# Mutational analysis of a minibinder against a cupin barrel protein

The target is a Cupin 2 conserved barrel domain-containing protein from the Terrabacteria group.

Target sequence: MSQVATTDVTVAAIDEMEPIHGGLARRARATLGVSAWGMQVLTLPPNWEGYPEHNHDETAFDPNQEEVYIPLTGSATLVAGEQRFELVPGTIARVGPQQQRRILPGPDGIRFVALGGRPGAFEAPGWTELGAPPPMPE

Starting binder sequence: GRRSGLMDESPEAMRKAIQIFRAAKEAVKSLGQDSPEAKARSRKAKRVLDEYSDEVYAWSQSELLSEDEQEILRIAIFTSKDSPDR

Backbone model:
């Protein structure tokens, strides 16, 4: 029997998504059926130091990926070279593929959405006439 | 799908996984991420990481591996975003 009388909408609670890596990550992409980008929800414990400094330049996994981090609860410090940025709910960060970064969760830990995509994969005709920046960073 | 027993009490099985991760990284670096060989090695690395996700996490904290080996495992955990194959 084919699919009948359904909408093309998937909604899932984060706590019902499959946990991996000892519960540090949840498979949001696979749970939601997203095909356009990589996506996980990460939950890092308070003051946890296990998030390594890394980039996506020449990695075995998802090379040349720009990432976006969307905090949901808690806080962390995003370290990028000599710069430090506060990740808190209501802020959003983008990190380019070559940027070394590390995330240092604060005293309450952090839960955040991480998105990953290949630079230049998004095409939107008329992007600049909507007042938005170009799709690709310069 | 966890595969118990492959990673039981020896670091050697996890060192083999690390070799697979390193080979994929080297292929991306030397051949480019779009080359068929680099893609094949990356797919193999992703299958290993996916199949052994909890073991990779556990061994990333184990003193039976060197700090460099532990770091490779931690990097694998946090660079994979389960991106679709395209």
């Amino acid at each position: 029997m084919s699919q009948v009388a359904t909408t093309d909408v998937t909604v899932a609670a984060i706590d019902e998504m499959e946990p991996i890596h000892g519960g540090l990550a949840r498979r949001a992409r696979a749970t939601l059926g997203v095909s356009a980008w990589g996506m996980q929800v990460l939950t890092l414990p308070p003051n946890w130091e296990g998030y390594p400094e890394h980039n996506h330049d020449e990695t075995a996994f998802d090379p040349n990926q720009e990432e976006v981090y969307i905090p949901l609860t808690g806080s962390a410090t995003l370290v990028a070279g000599e710069q430090r940025f506060e990740l808190v709910p209501g802020t959003i960060a983008r990190v380019g593929p070559q940027q070394q970064r590390r995330i240092l969760p604060g005293p309450d830990g952090i839960r955040f959405v991480a998105l990953g995509g290949r630079p230049g994969a998004f095409e939107a005709p008329g992007w600049t006439e909507l007042g938005a920046p170009p799709p690709m960073p310069e | 799908g966890r595969r118990s027993g492959l990673m039981d009490e020896s670091p050697e099985a996890m060192r083999k996984a690390i070799q697979i991760f390193r080979a994929a990284k080297e292929a991306v670096k030397s051949l480019g991420q779009d080359s068929p060989e680099a893609k094949a090695r990356s797919r193999k690395a992703k299958r290993v990481l996916d199949e052994y996700s909890d073991e990779v996490y556990a061994w990333s904290q184990s003193e039976l591996l060197s700090e460099d080996e532990q770091e490779i495992l931690r990097i694998a955990i946090f660079t994979s975003k389960d991106s679709p194959d395209r």

All structures and effects on binding described here are computational predictions rather than measurements.

## Round 1: Phe78Ala

Phe78, in the binder's third helix, rests against target Leu24, Leu42, Trp48, Tyr51 and Pro52. The alanine variant is predicted to bind better and becomes the reference, the design on which further mutations are made and judged. Ala78 retains target Tyr51 and Pro52 and adds His54, while binder Tyr57 reaches target Trp48. A small side chain may let the helix settle closer to this target loop.

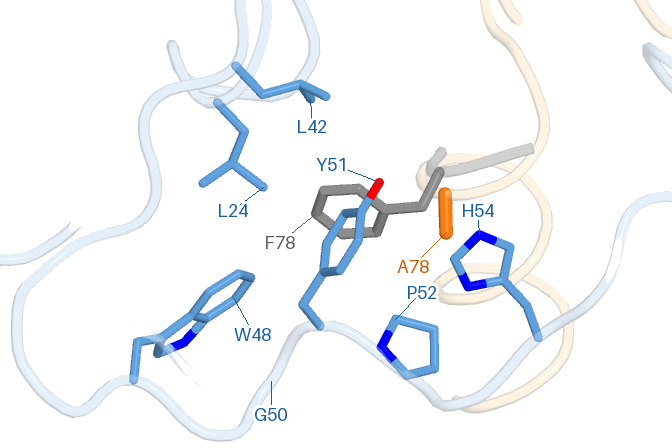
Phe78Ala near target Trp48, Tyr51, Pro52 and His54, with the old side chain gray, the new one orange and target residues blue. Throughout, dashed lines are the polar contacts of just the one model drawn; some don't hold up in repeat predictions, and the text doesn't count them.

## Round 2: Gln33Phe

Binder loop residue Gln33 touches target Pro63 and Asn64. Phenylalanine leaves predicted binding essentially unchanged, and the reference stands. The ring meets only Pro63, suggesting that added hydrophobic surface offers little here.

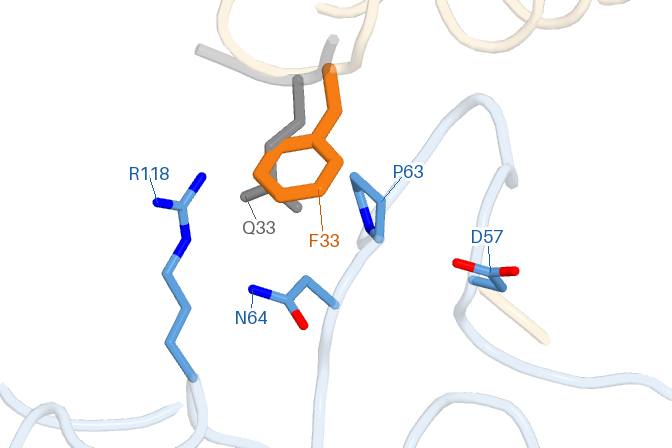
Gln33Phe beside target Pro63 and Asn64.

## Round 3: Val28His + Asp54Ile

In the binder's first helix, Val28 contacts target Glu58 and Pro63; in the second, Asp54 hydrogen-bonds to the backbone of target Gly22. By the model, the variant is far less likely to bind, and it is discarded. It cannot be placed reliably on the target. Isoleucine cannot form aspartate's side-chain hydrogen bond, and histidine may crowd the valine site, but either explanation is speculative.

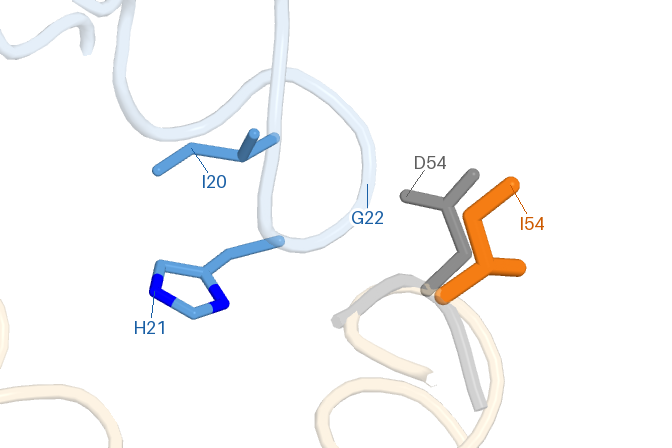
Asp54Ile, superimposed on the earlier design's pose, near target Ile20, His21 and Gly22.

## Round 4: Gln33Ala + Arg74Lys

Binder Gln33 lies against target Pro63 and Asn64, and third-helix Arg74 against target Pro52. The pair is predicted to bind about as well as the reference and is not retained. Lys74 preserves the proline contact, whereas Ala33 has no persistent partner, so the glutamine's contacts appear dispensable.

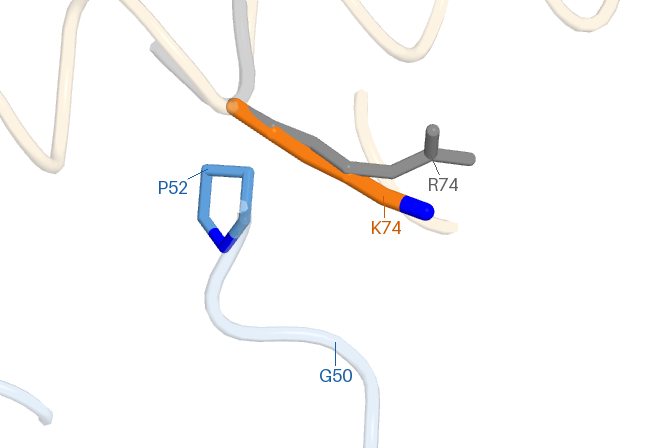
Arg74Lys beside target Gly50 and Pro52.

## Round 5: Asp50Asn + Arg74Pro + Arg86Leu

In the binder, second-helix Asp50 forms a salt bridge with target Arg27, Arg74 touches target Pro52, and terminal Arg86 sits near the like-charged target Arg118. This combination is predicted to bind far worse and is dropped. Asn50 loses the salt bridge, Pro74 still meets Pro52, and Leu86 grazes target Asp62. The lost charge pair and a helix-distorting proline are both plausible causes.

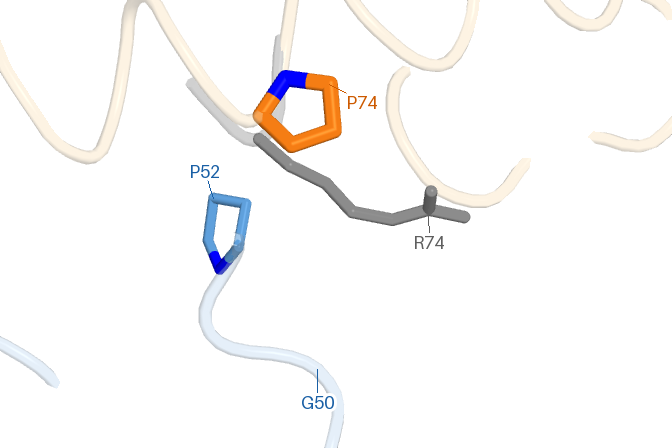
Arg74Pro beside target Gly50 and Pro52.

## Round 6: Ala78Leu

Binder Ala78 nestles among target Tyr51, Pro52 and His54. With leucine, the design is less likely to bind, by the model, so alanine stays. Leu78 misses His54, and binder Tyr57 leaves target Trp48. This reverses two gains of round 1, consistent with limited room.

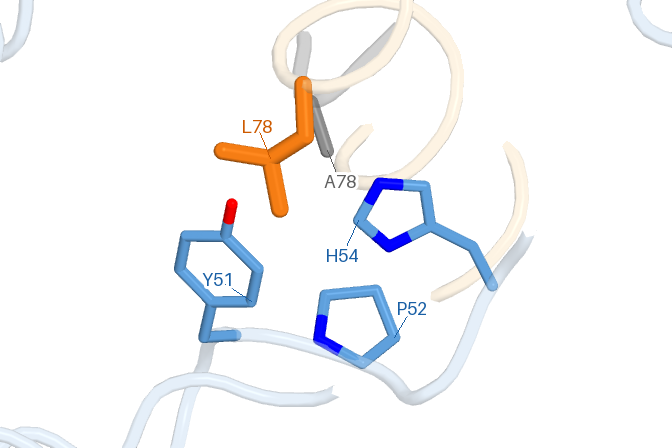
Ala78Leu among target Tyr51, Pro52 and His54.

## Round 7: Gln33Phe + Tyr57Phe + Lys81Asn

Binder Gln33 touches target Pro63 and Asn64, and second-helix Tyr57 covers target His21, Gly22, Leu24 and Trp48. Lys81, in the binder's terminal loop, forms a salt bridge with target Glu67, touches Ala114 and hydrogen-bonds to Met39, Tyr51 and Asp62. Predicted to bind better, the triple mutant becomes the reference.

Asn81 keeps the backbone bonds to target Met39 and Asp62 and hydrogen-bonds to Gln40, Gln65 and Glu67. Phe57 keeps its partners, and Phe33 adds target Arg118. The compact amide may suit this polar site, although its contribution is not isolated; Gln33Phe alone is neutral in round 2.

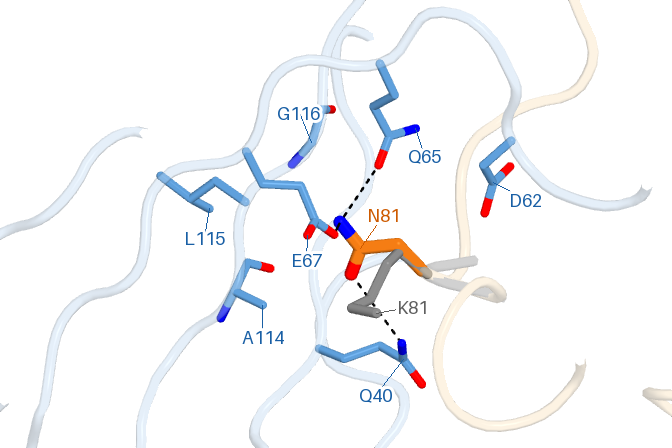
Lys81Asn among target Gln40, Asp62, Gln65 and Glu67.

## Round 8: Asp50Glu + Ala76Ile + Pro84Met

Binder Asp50 pairs with target Arg27, third-helix Ala76 touches target Phe61, and loop residue Pro84 rests on target Arg29, Ser35 and Trp37. The model finds this variant far less likely to bind, and it is set aside. Glu50 keeps the salt bridge, but Ile76 only brushes target His21, and Met84 only target Gln65 and Arg118. The larger side chains at 76 and 84 may spoil two close fits.

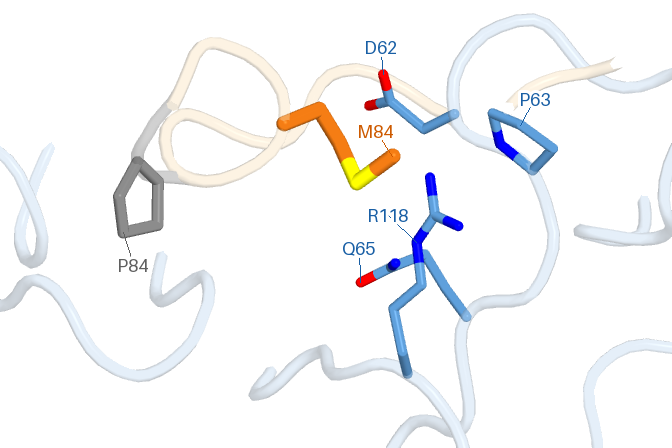
Pro84Met near target Gln65 and Arg118, with the old binder superimposed on the new pose.

## Round 9: Ala78Phe

Phenylalanine returns to binder position 78, where alanine contacts target Tyr51, Pro52 and His54. The result is predicted to bind worse, leaving the reference in place. The ring regains target Leu24 and Trp48 but loses His54, and binder Lys46 no longer rests on target Phe61. Bulk here again seems to disturb the surrounding fit.

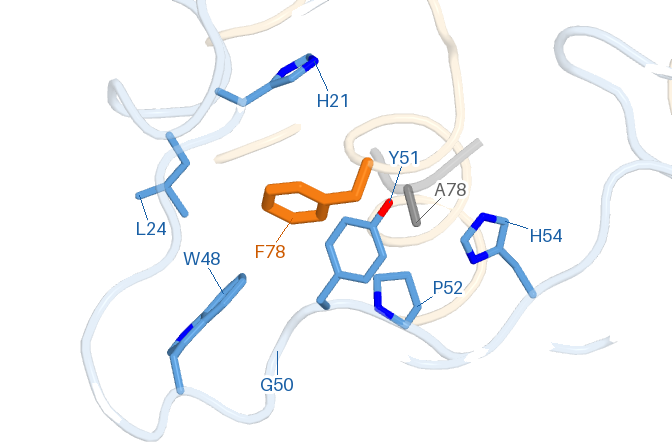
Ala78Phe among target Leu24, Trp48, Tyr51 and His54.

## Round 10: Phe33Lys

Binder Phe33 contacts target Pro63, Asn64 and Arg118. By the model, the lysine variant is about equally likely to bind, so phenylalanine remains. Lys33 touches only Pro63, further suggesting a tolerant position.

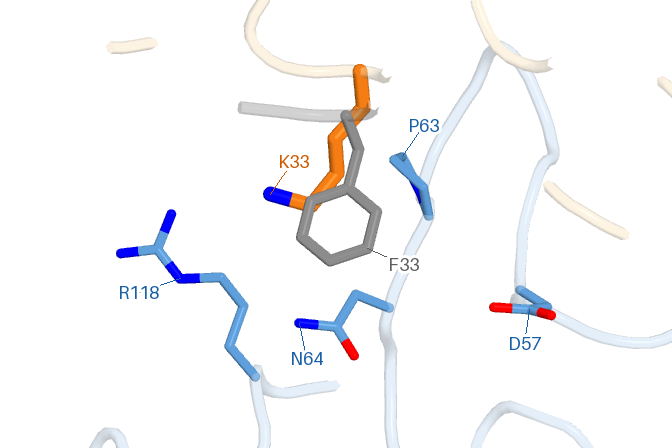
Phe33Lys near target Pro63, Asn64 and Arg118.

## Round 11: Phe33Lys + Glu51Tyr + Arg86Gln

Binder Phe33 has the partners just described, while second-helix Glu51 and terminal Arg86 have no lasting ones. Predicted binding hardly changes, and the reference is kept. Lys33 meets target Glu58, Tyr51 remains unengaged, and Gln86 skims target Arg118. All three positions appear peripheral.

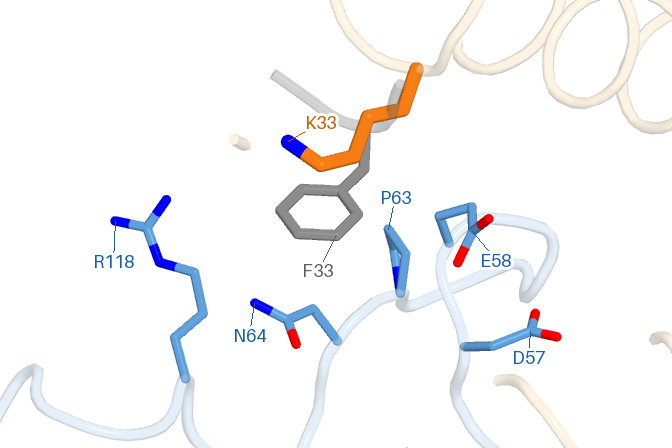
Phe33Lys near target Glu58, Pro63 and Asn64.

## Round 12: Lys46Tyr + Asp54Gln

In the binder's second helix, Lys46 lies along target Phe61 and forms a salt bridge with Asp62, while Asp54 bonds to the target backbone at His21 and Gly22. The double mutant is predicted to bind far worse and is rejected. Tyr46 keeps Phe61 without the salt bridge, and Gln54 bonds instead to the backbone of target Pro19. Either polar loss could be responsible.

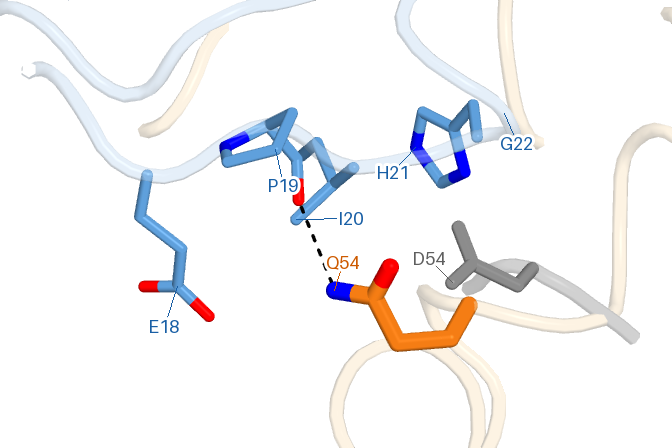
Asp54Gln beside target Pro19, His21 and Gly22.

## Round 13: Leu49Tyr + Phe57Tyr

On the same binder helix, Leu49 touches target Phe61, and Phe57 spans target His21, Gly22, Leu24 and Trp48. The two tyrosines make binding less likely, by the model, and neither is kept. Tyr49 adds a hydrogen bond to His21, which is now also Tyr57's sole partner. The new bond may not compensate for the lost nonpolar contact.

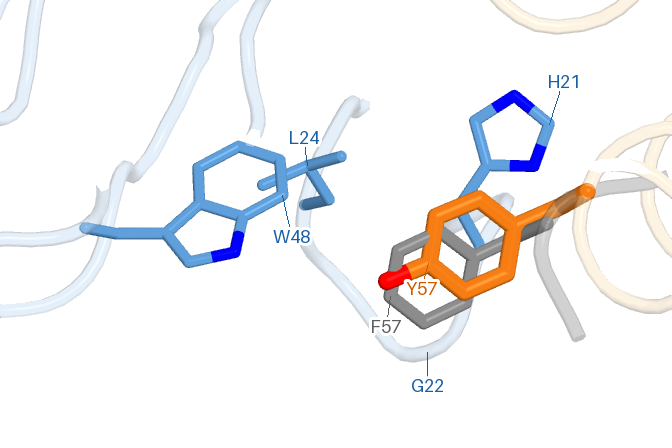
Phe57Tyr near target His21, Gly22, Leu24 and Trp48.

## Round 14: Lys25Glu + Glu71His

Lys25, in the binder's first helix, touches target Ala60; Glu71, in its third, just reaches target Pro52. This variant is predicted to bind better and becomes the reference. Glu25 hydrogen-bonds to target Thr59 and the Ala60 backbone, whereas His71 remains marginal. These bonds make Glu25 the likelier contributor, though neither mutation is tested alone.

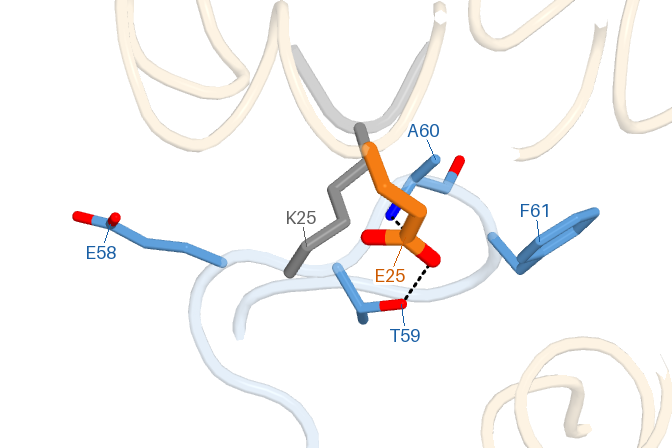
Lys25Glu beside target Thr59 and Ala60.

## Round 15: Arg74Tyr + Thr79Gly

In the binder's third helix, Arg74 contacts target Gly50 and Pro52, while Thr79 touches target His54, hydrogen-bonds to Thr59 and shares a backbone bond with Asp62. The model rates the mutant far less likely to bind, so the reference holds. Tyr74 retains Pro52, but Gly79 makes only glancing contacts. Glycine probably removes an anchor and loosens the helix, although Tyr74 may also contribute.

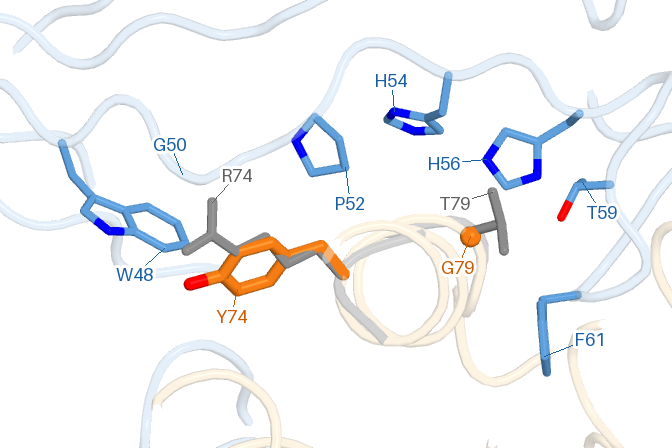
Arg74Tyr + Thr79Gly near target Pro52, His54 and Thr59.

## Round 16: Leu49Phe

Binder Leu49 sits against target Phe61. The phenylalanine variant is predicted to bind worse and is not adopted. Phe49 keeps Phe61 and reaches target His21, which binder Ser53 loses. An aromatic ring may crowd this site, which would also fit the tyrosine result in round 13.

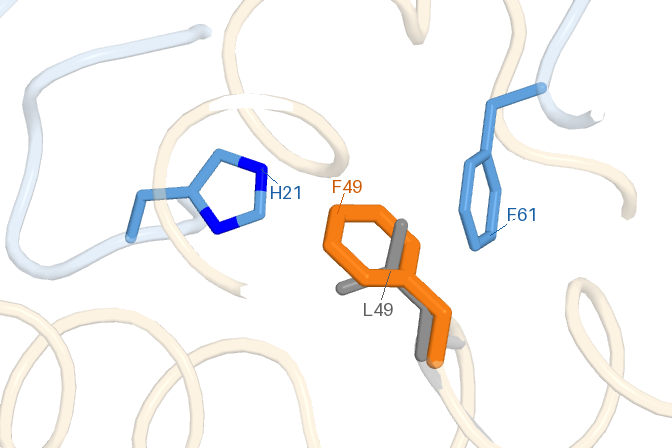
Leu49Phe near target His21 and Phe61.

## Final design and target preferences

The best design comes from round 14 and carries Lys25Glu + Gln33Phe + Tyr57Phe + Glu71His + Phe78Ala + Lys81Asn. It is predicted to bind far better than the start, with a confidently modelled interface.

Final binder sequence: GRRSGLMDESPEAMRKAIQIFRAAEEAVKSLGFDSPEAKARSRKAKRVLDEYSDEVFAWSQSELLSEDEQHILRIAIATSNDSPDR

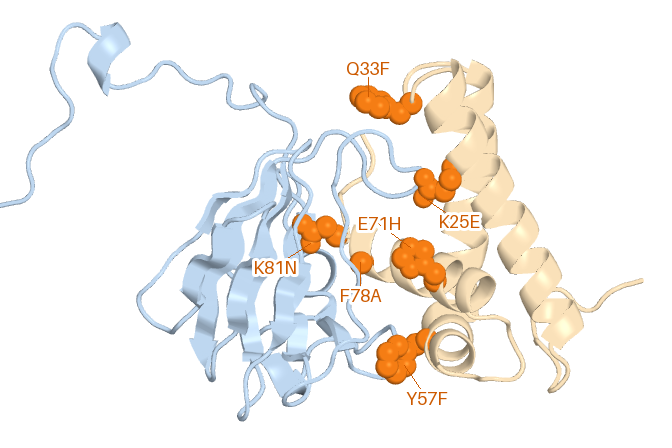
The final complex, with the target pale blue, the binder pale orange and side chains that differ from the start as orange spheres.

The predictions favor a binder that surrounds target Phe61 with nonpolar surface from Phe21, Ala45, Leu49, Ala76 and the Lys46 side chain. Binder Phe57 covers target Leu24 and Trp48, and binder Pro84 rests on target Trp37. Single mutations give the clearest evidence: alanine is preferred to leucine or phenylalanine at binder position 78, and leucine to phenylalanine at 49.

The favored polar residues are inferred from combined mutations. Binder Glu25 and Thr79 hydrogen-bond to the target loop around Thr59, Asp50 pairs with target Arg27, Asp54 holds the target backbone at His21 and Gly22, and Asn81 bonds to target Met39, Asp62 and Glu67.

Binder position 33 tolerates varied chemistry. The predictions disfavor combinations that replace Asp54, remove the charge at 46 or 50, enlarge 76 and 84, or put proline or glycine into the third helix. Overall, they favor close fit and well-placed hydrogen bonds over added bulk.